The starting design is a 73-residue helical minibinder, modelled with its first two helices and their connecting loop against a MarR family DNA-binding transcriptional regulator from Hyphomicrobiales.

Target sequence: MKVDERQTVPVGSGLGEAGSSAGGSMRILPAQDDLQALSKAIRRIVHVMETRSKAISRSVGLTTSQIVILQGVADLGEVTTNALSRYADLTPATVVVTLEKLEGRGLVERYRNVVDRRIVHTRLTPAGRDVLAAAPSLLPDEAAAMLAALPAGERAGLVSAVRNLADMMEATGSVLPAPTGS

Starting binder: SLEERFEESAERMDELAELGEYDYDVVDAFARILRVYLALEDKGGESEALEAEFERLRAEFQALYDEVMAARQ

The predicted pose of the binder on its target:
């Protein structure tokens, strides 16, 4: 008949419409306890990621930006500077700065495309592949193993929920912040 | 200052990229400026030879930028 969802103000899962008007359904703001729990969980995750990122940087002797760019070259294959700029969310000039430093360490090389010589590509050297292979992953191995051991449906649900949350935060992160009291 | 002049060249690099004028020669010209900039930083900005080279490379990059912008007019 009708869904009793306790939602009066359109916030949250209706983000795809980017508006307060969710058709047909009543919207109820989640309880303040849930918002506080979510904020605390996010802060804990961010702290772990920052701590681990610093440890990885010390382990391989590269800055965080250098690691991100190096991973981007590995993930995208023989890649252009513009593709790396989008991958890493860095300006093209910053990508060139980072690539120059990585090239100076022998971890990447740049070259002209053989068909269109105006195109610049970047690829990993064997040394660059070795550095990435030796680097600990950003997701801790123990956490990755626990996630991999979940039933596939539960894992997919978790991934989807985290992705949706990230999308919501990104869509509102450059707009006027909500009034703070939390 | 040395940093301000480098940042000016970086901004022009980013403008060329936005216009789709981002090719090997543009990247190489900017990379040469960067290498001298880093060498100057290592010497605390104290090298007449590196300072002259820095300005020469910036002028070459500026000429490339101006040529691209003129061709788009």
């Amino acid at each position: 008949m009708k869904v009793d969802e306790r939602q009066t103000v359109p916030v949250g899962s209706g983000l795809g419409e980017a508006g307060s008007s969710a058709g047909g359904s009543m919207r109820i703001l989640p309880a303040q306890d849930d918002l506080q729990a979510l904020s605390k969980a996010i802060r804990r995750i961010v702290h772990v990621m920052e701590t681990r990122s610093k440890a990885i940087s010390r382990s391989v002797g590269l800055t965080t930006s250098q690691i991100v760019i190096l991973q981007g070259v590995a993930d995208l294959g023989e890649v252009t500077t513009n593709a790396l700029s989008r991958y890493a969310d860095l300006t093209p000039a910053t990508v060139v700065v980072t690539l120059e430093k990585l090239e100076g360490r022998g971890l990447v090389e740049r070259y002209r495309n053989v068909v269109d010589r105006r195109i610049v590509h970047t690829r990993l050297t064997p040394a660059g592949r070795d550095v990435l292979a030796a680097a600990p992953s950003l997701l801790p191995d123990e956490a990755a193993a626990m996630l991999a051991a979940l039933p596939a449906g539960e894992r997919a649900g978790l991934v989807s929920a985290v992705r949706n949350l990230a999308d919501m935060m990104e869509a509102t992160g450059s707009v006027l912040p909500a009034p703070t009291g939390s | 200052s040395l940093e301000e002049r480098f940042e000016e060249s970086a901004e022009r690099m980013d403008e060329l990229a936005e216009l789709g004028e981002y090719d090997y020669d543009v990247v190489d010209a900017f990379a040469r400026i960067l290498r001298v900039y880093l060498a100057l930083e290592d010497k605390g900005g104290e090298s007449e030879a590196l300072e002259a080279e820095f300005e020469r490379l910036r002028a070459e990059f500026q000429a490339l930028y101006d040529e691209v912008m003129a061709a788009r007019q």

On binder helix 1, M13 and A17 rest against target A93 and P92, respectively, and D14 hydrogen-bonds to the backbone of A93. In the binder's loop, Y22 meets target T81 and N82, and D23 meets target R118.

Helix 2 begins with Y24, which lies against target Y111, R112 and V120, and D25, which forms a salt bridge with R112. Further along, binder V27, F30 and L34 cover a nonpolar patch that includes target A93, V96 and V97. Binder R35 pairs with target E100, and binder L38 touches target K101.

All structures and binding changes described here are computed predictions, not measurements. Each round mutates the template, the best design up to that point.

## Round 1: D25M

The D25M mutation leaves the ranking essentially unchanged. Binder D25 forms a salt bridge with target R112, which neutral methionine cannot do. The variant is not placed reliably on the target, so its contacts cannot explain why the change is tolerated. The starting design remains the template.

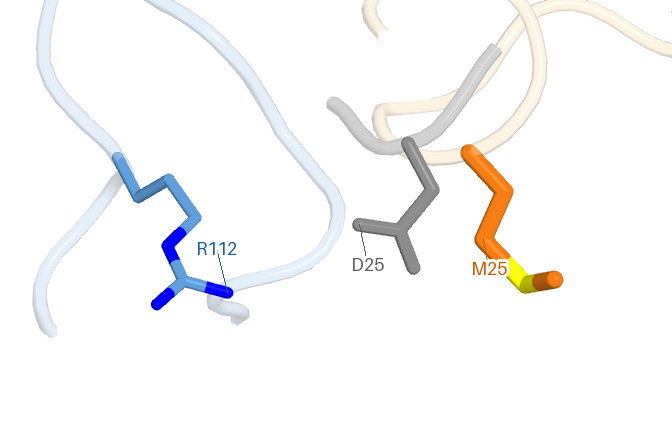
D25M beside target R112, with the old side chain in gray, the new one in orange and target residues in blue. These views use one predicted model apiece and draw its polar contacts as dashes; the text counts only contacts that most of the models share.

## Round 2: M13I

M13I brings neither a predicted gain nor a loss, and is not kept. Isoleucine rests on target A93 from helix 1 just as methionine does, so one aliphatic side chain appears to stand in for another without extending the interface.

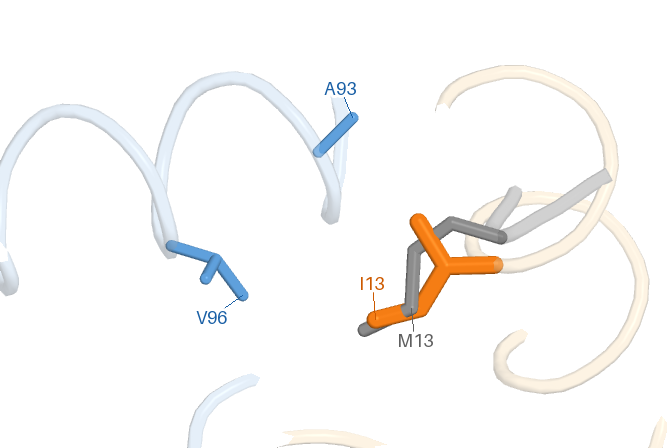
M13I with target A93 and V96.

## Round 3: M13F

M13F is predicted to boost binding and becomes the template. Where methionine meets only target A93, phenylalanine spreads across P92, A93 and V96. Its broad ring probably buries more of this nonpolar helical surface. The gain comes despite lost contacts elsewhere, between binder Y24 and target Y111 and between binder V27 and target V96.

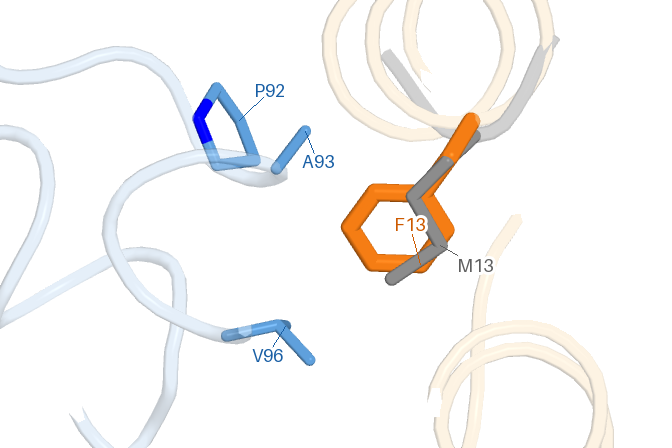
M13F with target P92, A93 and V96.

## Round 4: R35I

With R35I, the design ranks far lower, and arginine stays. On helix 2, R35 forms a salt bridge with target E100, although it also lies near the like charge of target R110. The isoleucine variant has no dependable modelled position. Its large loss suggests that pairing with E100 is worth more than any relief from repulsion by R110.

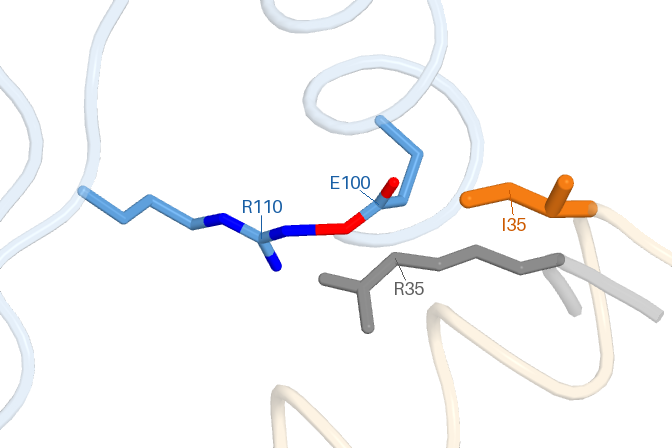
R35I with target E100 and R110.

## Round 5: Y24Q

The Y24Q variant is predicted to bind more weakly and is set aside. In the template, Y24 lies against target R112, R118 and V120, and its backbone hydrogen-bonds to that of R118. Glutamine retains only a glancing contact with R118. A flexible polar side chain seems a poor substitute for a flat ring that can cover valine and the hydrocarbon stems of arginines.

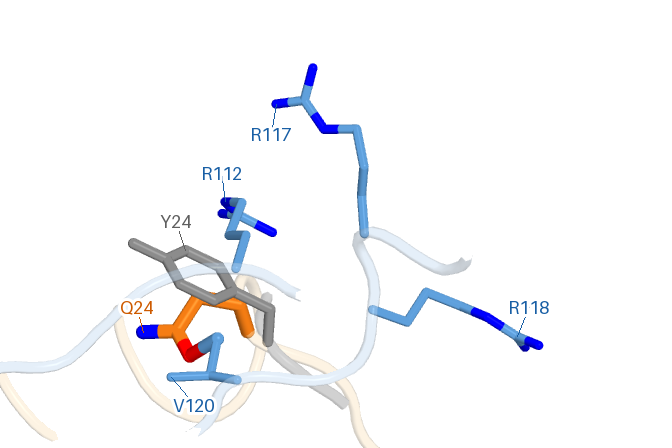
Y24Q with target R112, R117, R118 and V120.

## Round 6: Y22L

Y22L yields a predicted gain and joins F13 in the template. Both tyrosine and leucine contact target T81 from the binder's loop, while binder D14 loses some close contact with target A93. The smaller leucine may fit more comfortably beside the threonine, but the contacts do not explain the improvement.

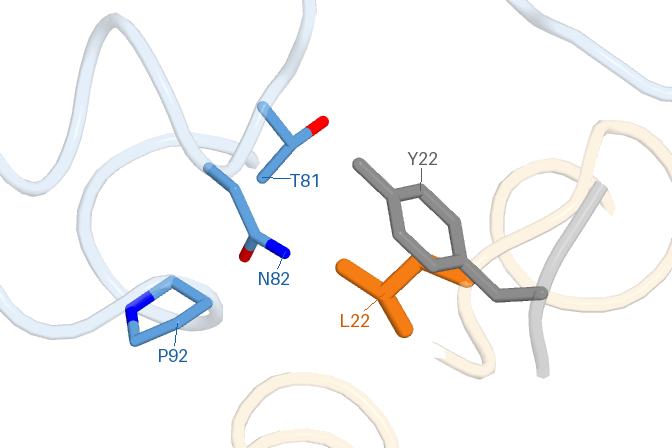
Y22L with target T81, N82 and P92.

## Round 7: E46D

E46D ranks level with the template, which keeps E46. This position lies in a binder loop, where neither residue makes a lasting contact with the target. Shortening the side chain while preserving its charge would be expected to matter little here.

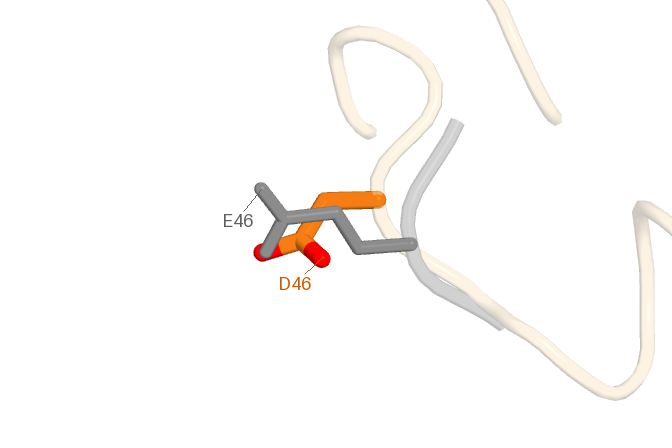
E46D, with no target residue near enough to be drawn.

## Round 8: F13M

F13M, which restores the starting residue, is predicted to diminish binding. Methionine now reaches target A93 and V96 but lacks the contact that phenylalanine makes with P92. Together with round 3, this supports a benefit from the ring's wider coverage, whether binder position 22 holds tyrosine or leucine. F13 is retained.

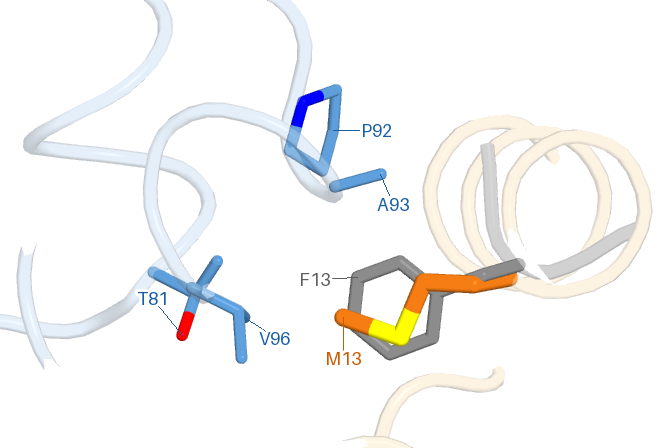
F13M with target T81, P92, A93 and V96.

## Round 9: E18D

Predicted binding holds steady with E18D, and the template is unchanged. Although position 18 follows the interface residue A17 on binder helix 1, neither glutamate nor aspartate engages the target consistently. The length of the acidic side chain appears unimportant.

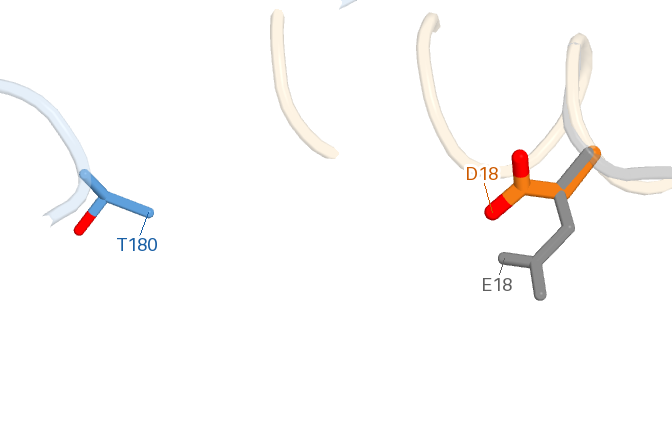
E18D with target T180.

## Round 10: Y24H

Y24H ranks lower and is not carried forward. Histidine preserves the contacts with target R112, R118 and V120 and the backbone hydrogen bond to R118, and even adds a hydrogen bond to R112. However, binder V27 loses its contact with target V120. Taken with Y24Q, this suggests that the larger tyrosine ring supports nonpolar packing in this region, which an extra hydrogen bond does not replace.

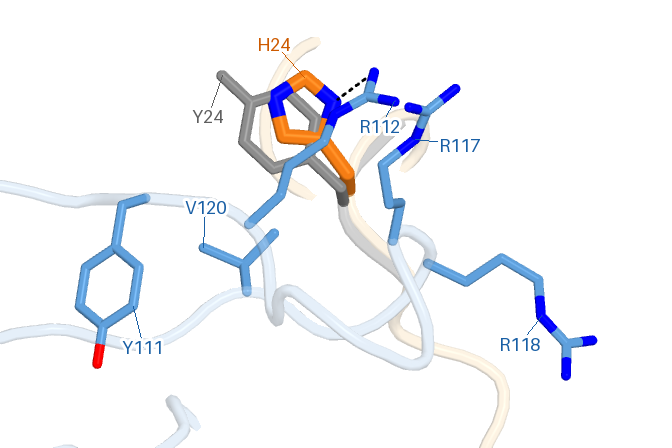
Y24H with target Y111, R112, R117, R118 and V120.

## Round 11: D28A

D28A produces a predicted loss, so aspartate stays. From helix 2, D28 only grazes target R110, and alanine has no persistent target contact. Opposite charges attract even without close packing, so the aspartate may contribute more than its marginal contact implies.

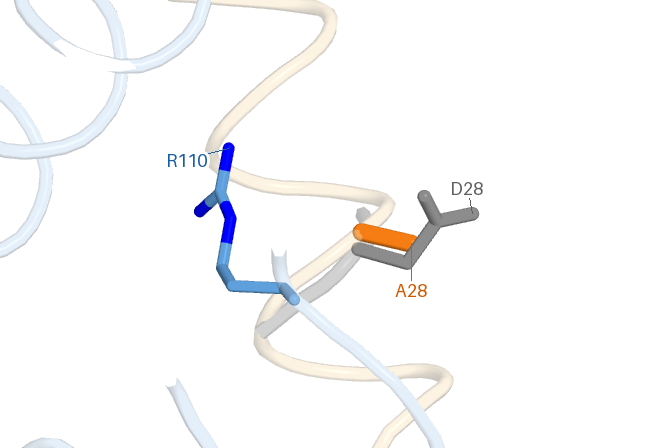
D28A with target R110.

## Round 12: L34K

The L34K variant is predicted to bind far more weakly and is dropped. On helix 2, leucine sits against target V97 and E100, whereas the lysine variant cannot be positioned with confidence. Lysine might in principle pair with E100, but the cost of placing a charge against nonpolar V97 probably dominates.

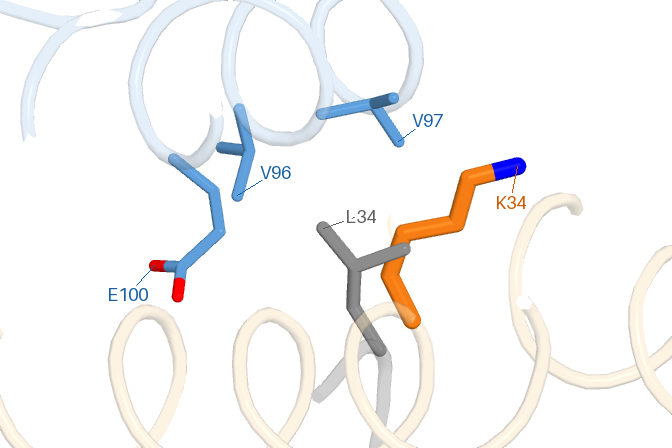
L34K with target V96, V97 and E100.

## Round 13: E18Q

E18Q makes no appreciable difference to the ranking and is not adopted. Like glutamate, glutamine at this helix 1 position forms no stable contact with the target. The negative charge therefore appears dispensable for the predicted interface.

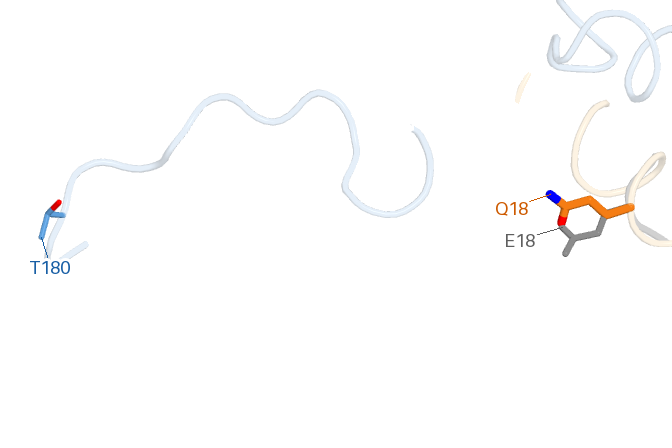
E18Q with target T180.

## Round 14: E18P

The E18P variant ranks about the same as the template, which again keeps E18. Neither residue has a regular partner on the target. Proline often disrupts helices, and its tolerance here may reflect a position near the end of helix 1, close to the loop.

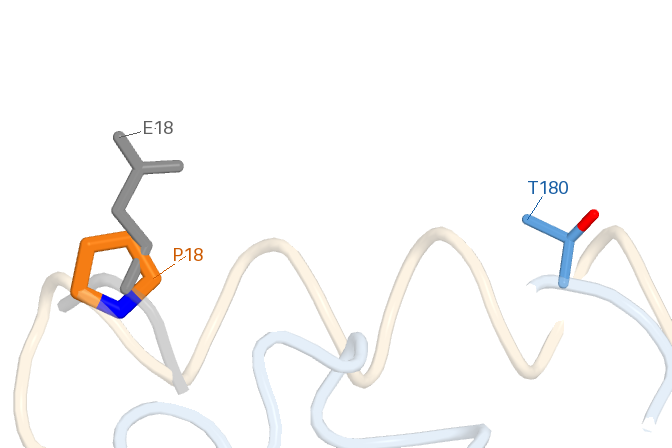
E18P with target T180.

## Round 15: F13R

F13R causes a large predicted loss, and phenylalanine remains. The template's ring covers target P92, A93 and V96, while no reliable bound arrangement emerges for the arginine variant. Those target side chains offer nothing to offset a positive charge, which likely makes arginine unsuitable despite its size.

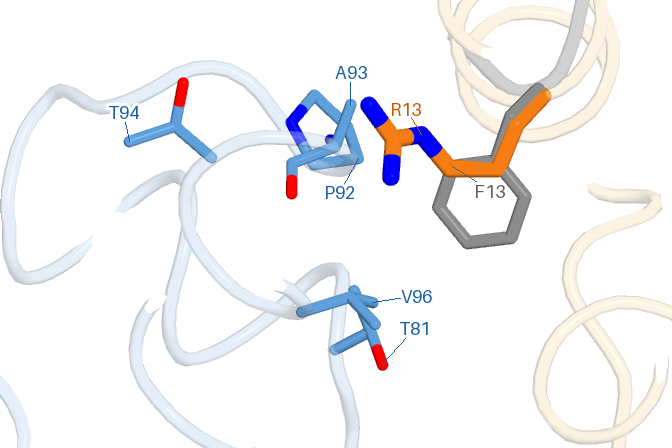
F13R, laid onto the template's pose, with target T81, P92, A93, T94 and V96.

## Round 16: F13S

F13S ranks far below the template and is discarded. The variant's placement is uncertain, but small, polar serine is unlikely to cover target P92, A93 and V96 as phenylalanine does. Across the substitutions at binder position 13, both nonpolar character and breadth seem to matter.

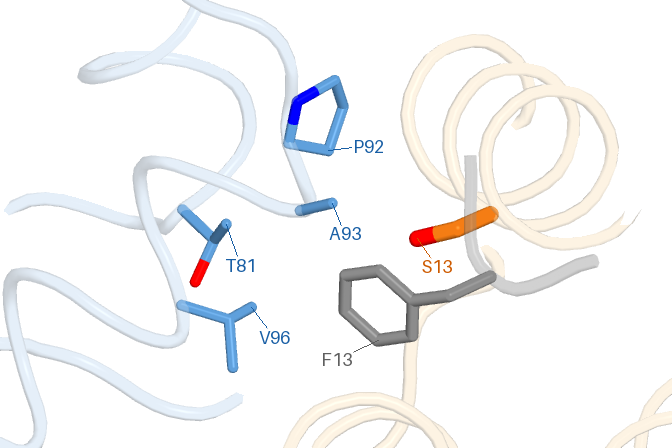
F13S with target T81, P92, A93 and V96.

## Round 17: L34A

With L34A, the design is predicted to bind more tightly, and it becomes the template. Alanine keeps the contact with target V97 and gives up the one with E100. Elsewhere, binder F6 and L38 now reach V97, and binder D28 forms a salt bridge with target R110. The smaller side chain may let the helices settle closer to the target. That reading also fits L34K, which keeps a long side chain and adds a charge.

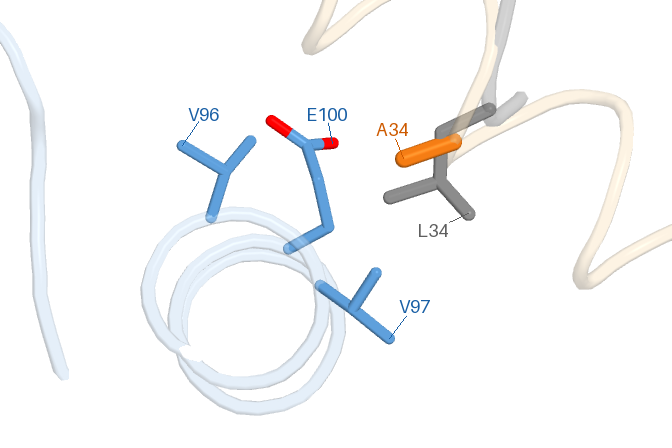
L34A with target V96, V97 and E100.

## Final design and target preferences

The best design carries M13F/Y22L/L34A. It ranks far higher than the start, and its interface is predicted with confidence.

Final binder: SLEERFEESAERFDELAELGELDYDVVDAFARIARVYLALEDKGGESEALEAEFERLRAEFQALYDEVMAARQ

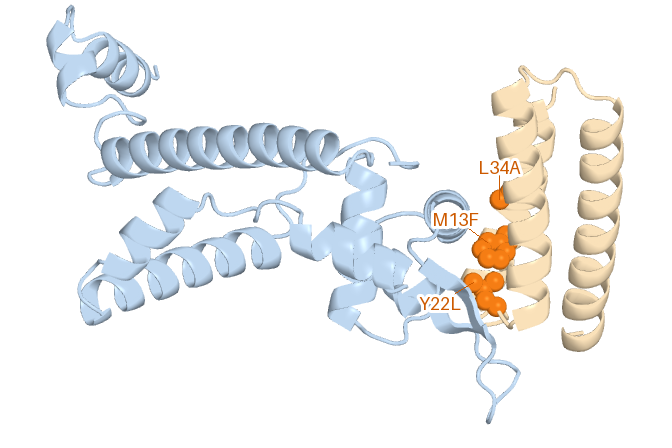
The final complex, with the target in pale blue, the binder in pale orange and the M13F/Y22L/L34A side chains as orange spheres.

The predictions favor a closely fitted nonpolar surface over target P92, A93, V96 and V97. On the binder, this means a broad aromatic residue at position 13 and a small nonpolar one at 34. Binder F6, A17, F30 and L38 complete that surface in the model, although they are not varied here. Leucine is preferred to tyrosine at binder position 22, beside target T81. At binder position 24, against target Y111, R112 and V120, tyrosine is preferred to histidine or glutamine.

Around this core, the predictions favor complementary charges, with binder D28 facing target R110 and binder R35 facing target E100. The salt bridge from binder D25 appears less important, and the changes tried at binder positions 18 and 46 have little effect. The substitutions to avoid, judging by the largest predicted losses, are a charged or small polar residue at 13, lysine at 34, and a nonpolar replacement such as isoleucine for R35.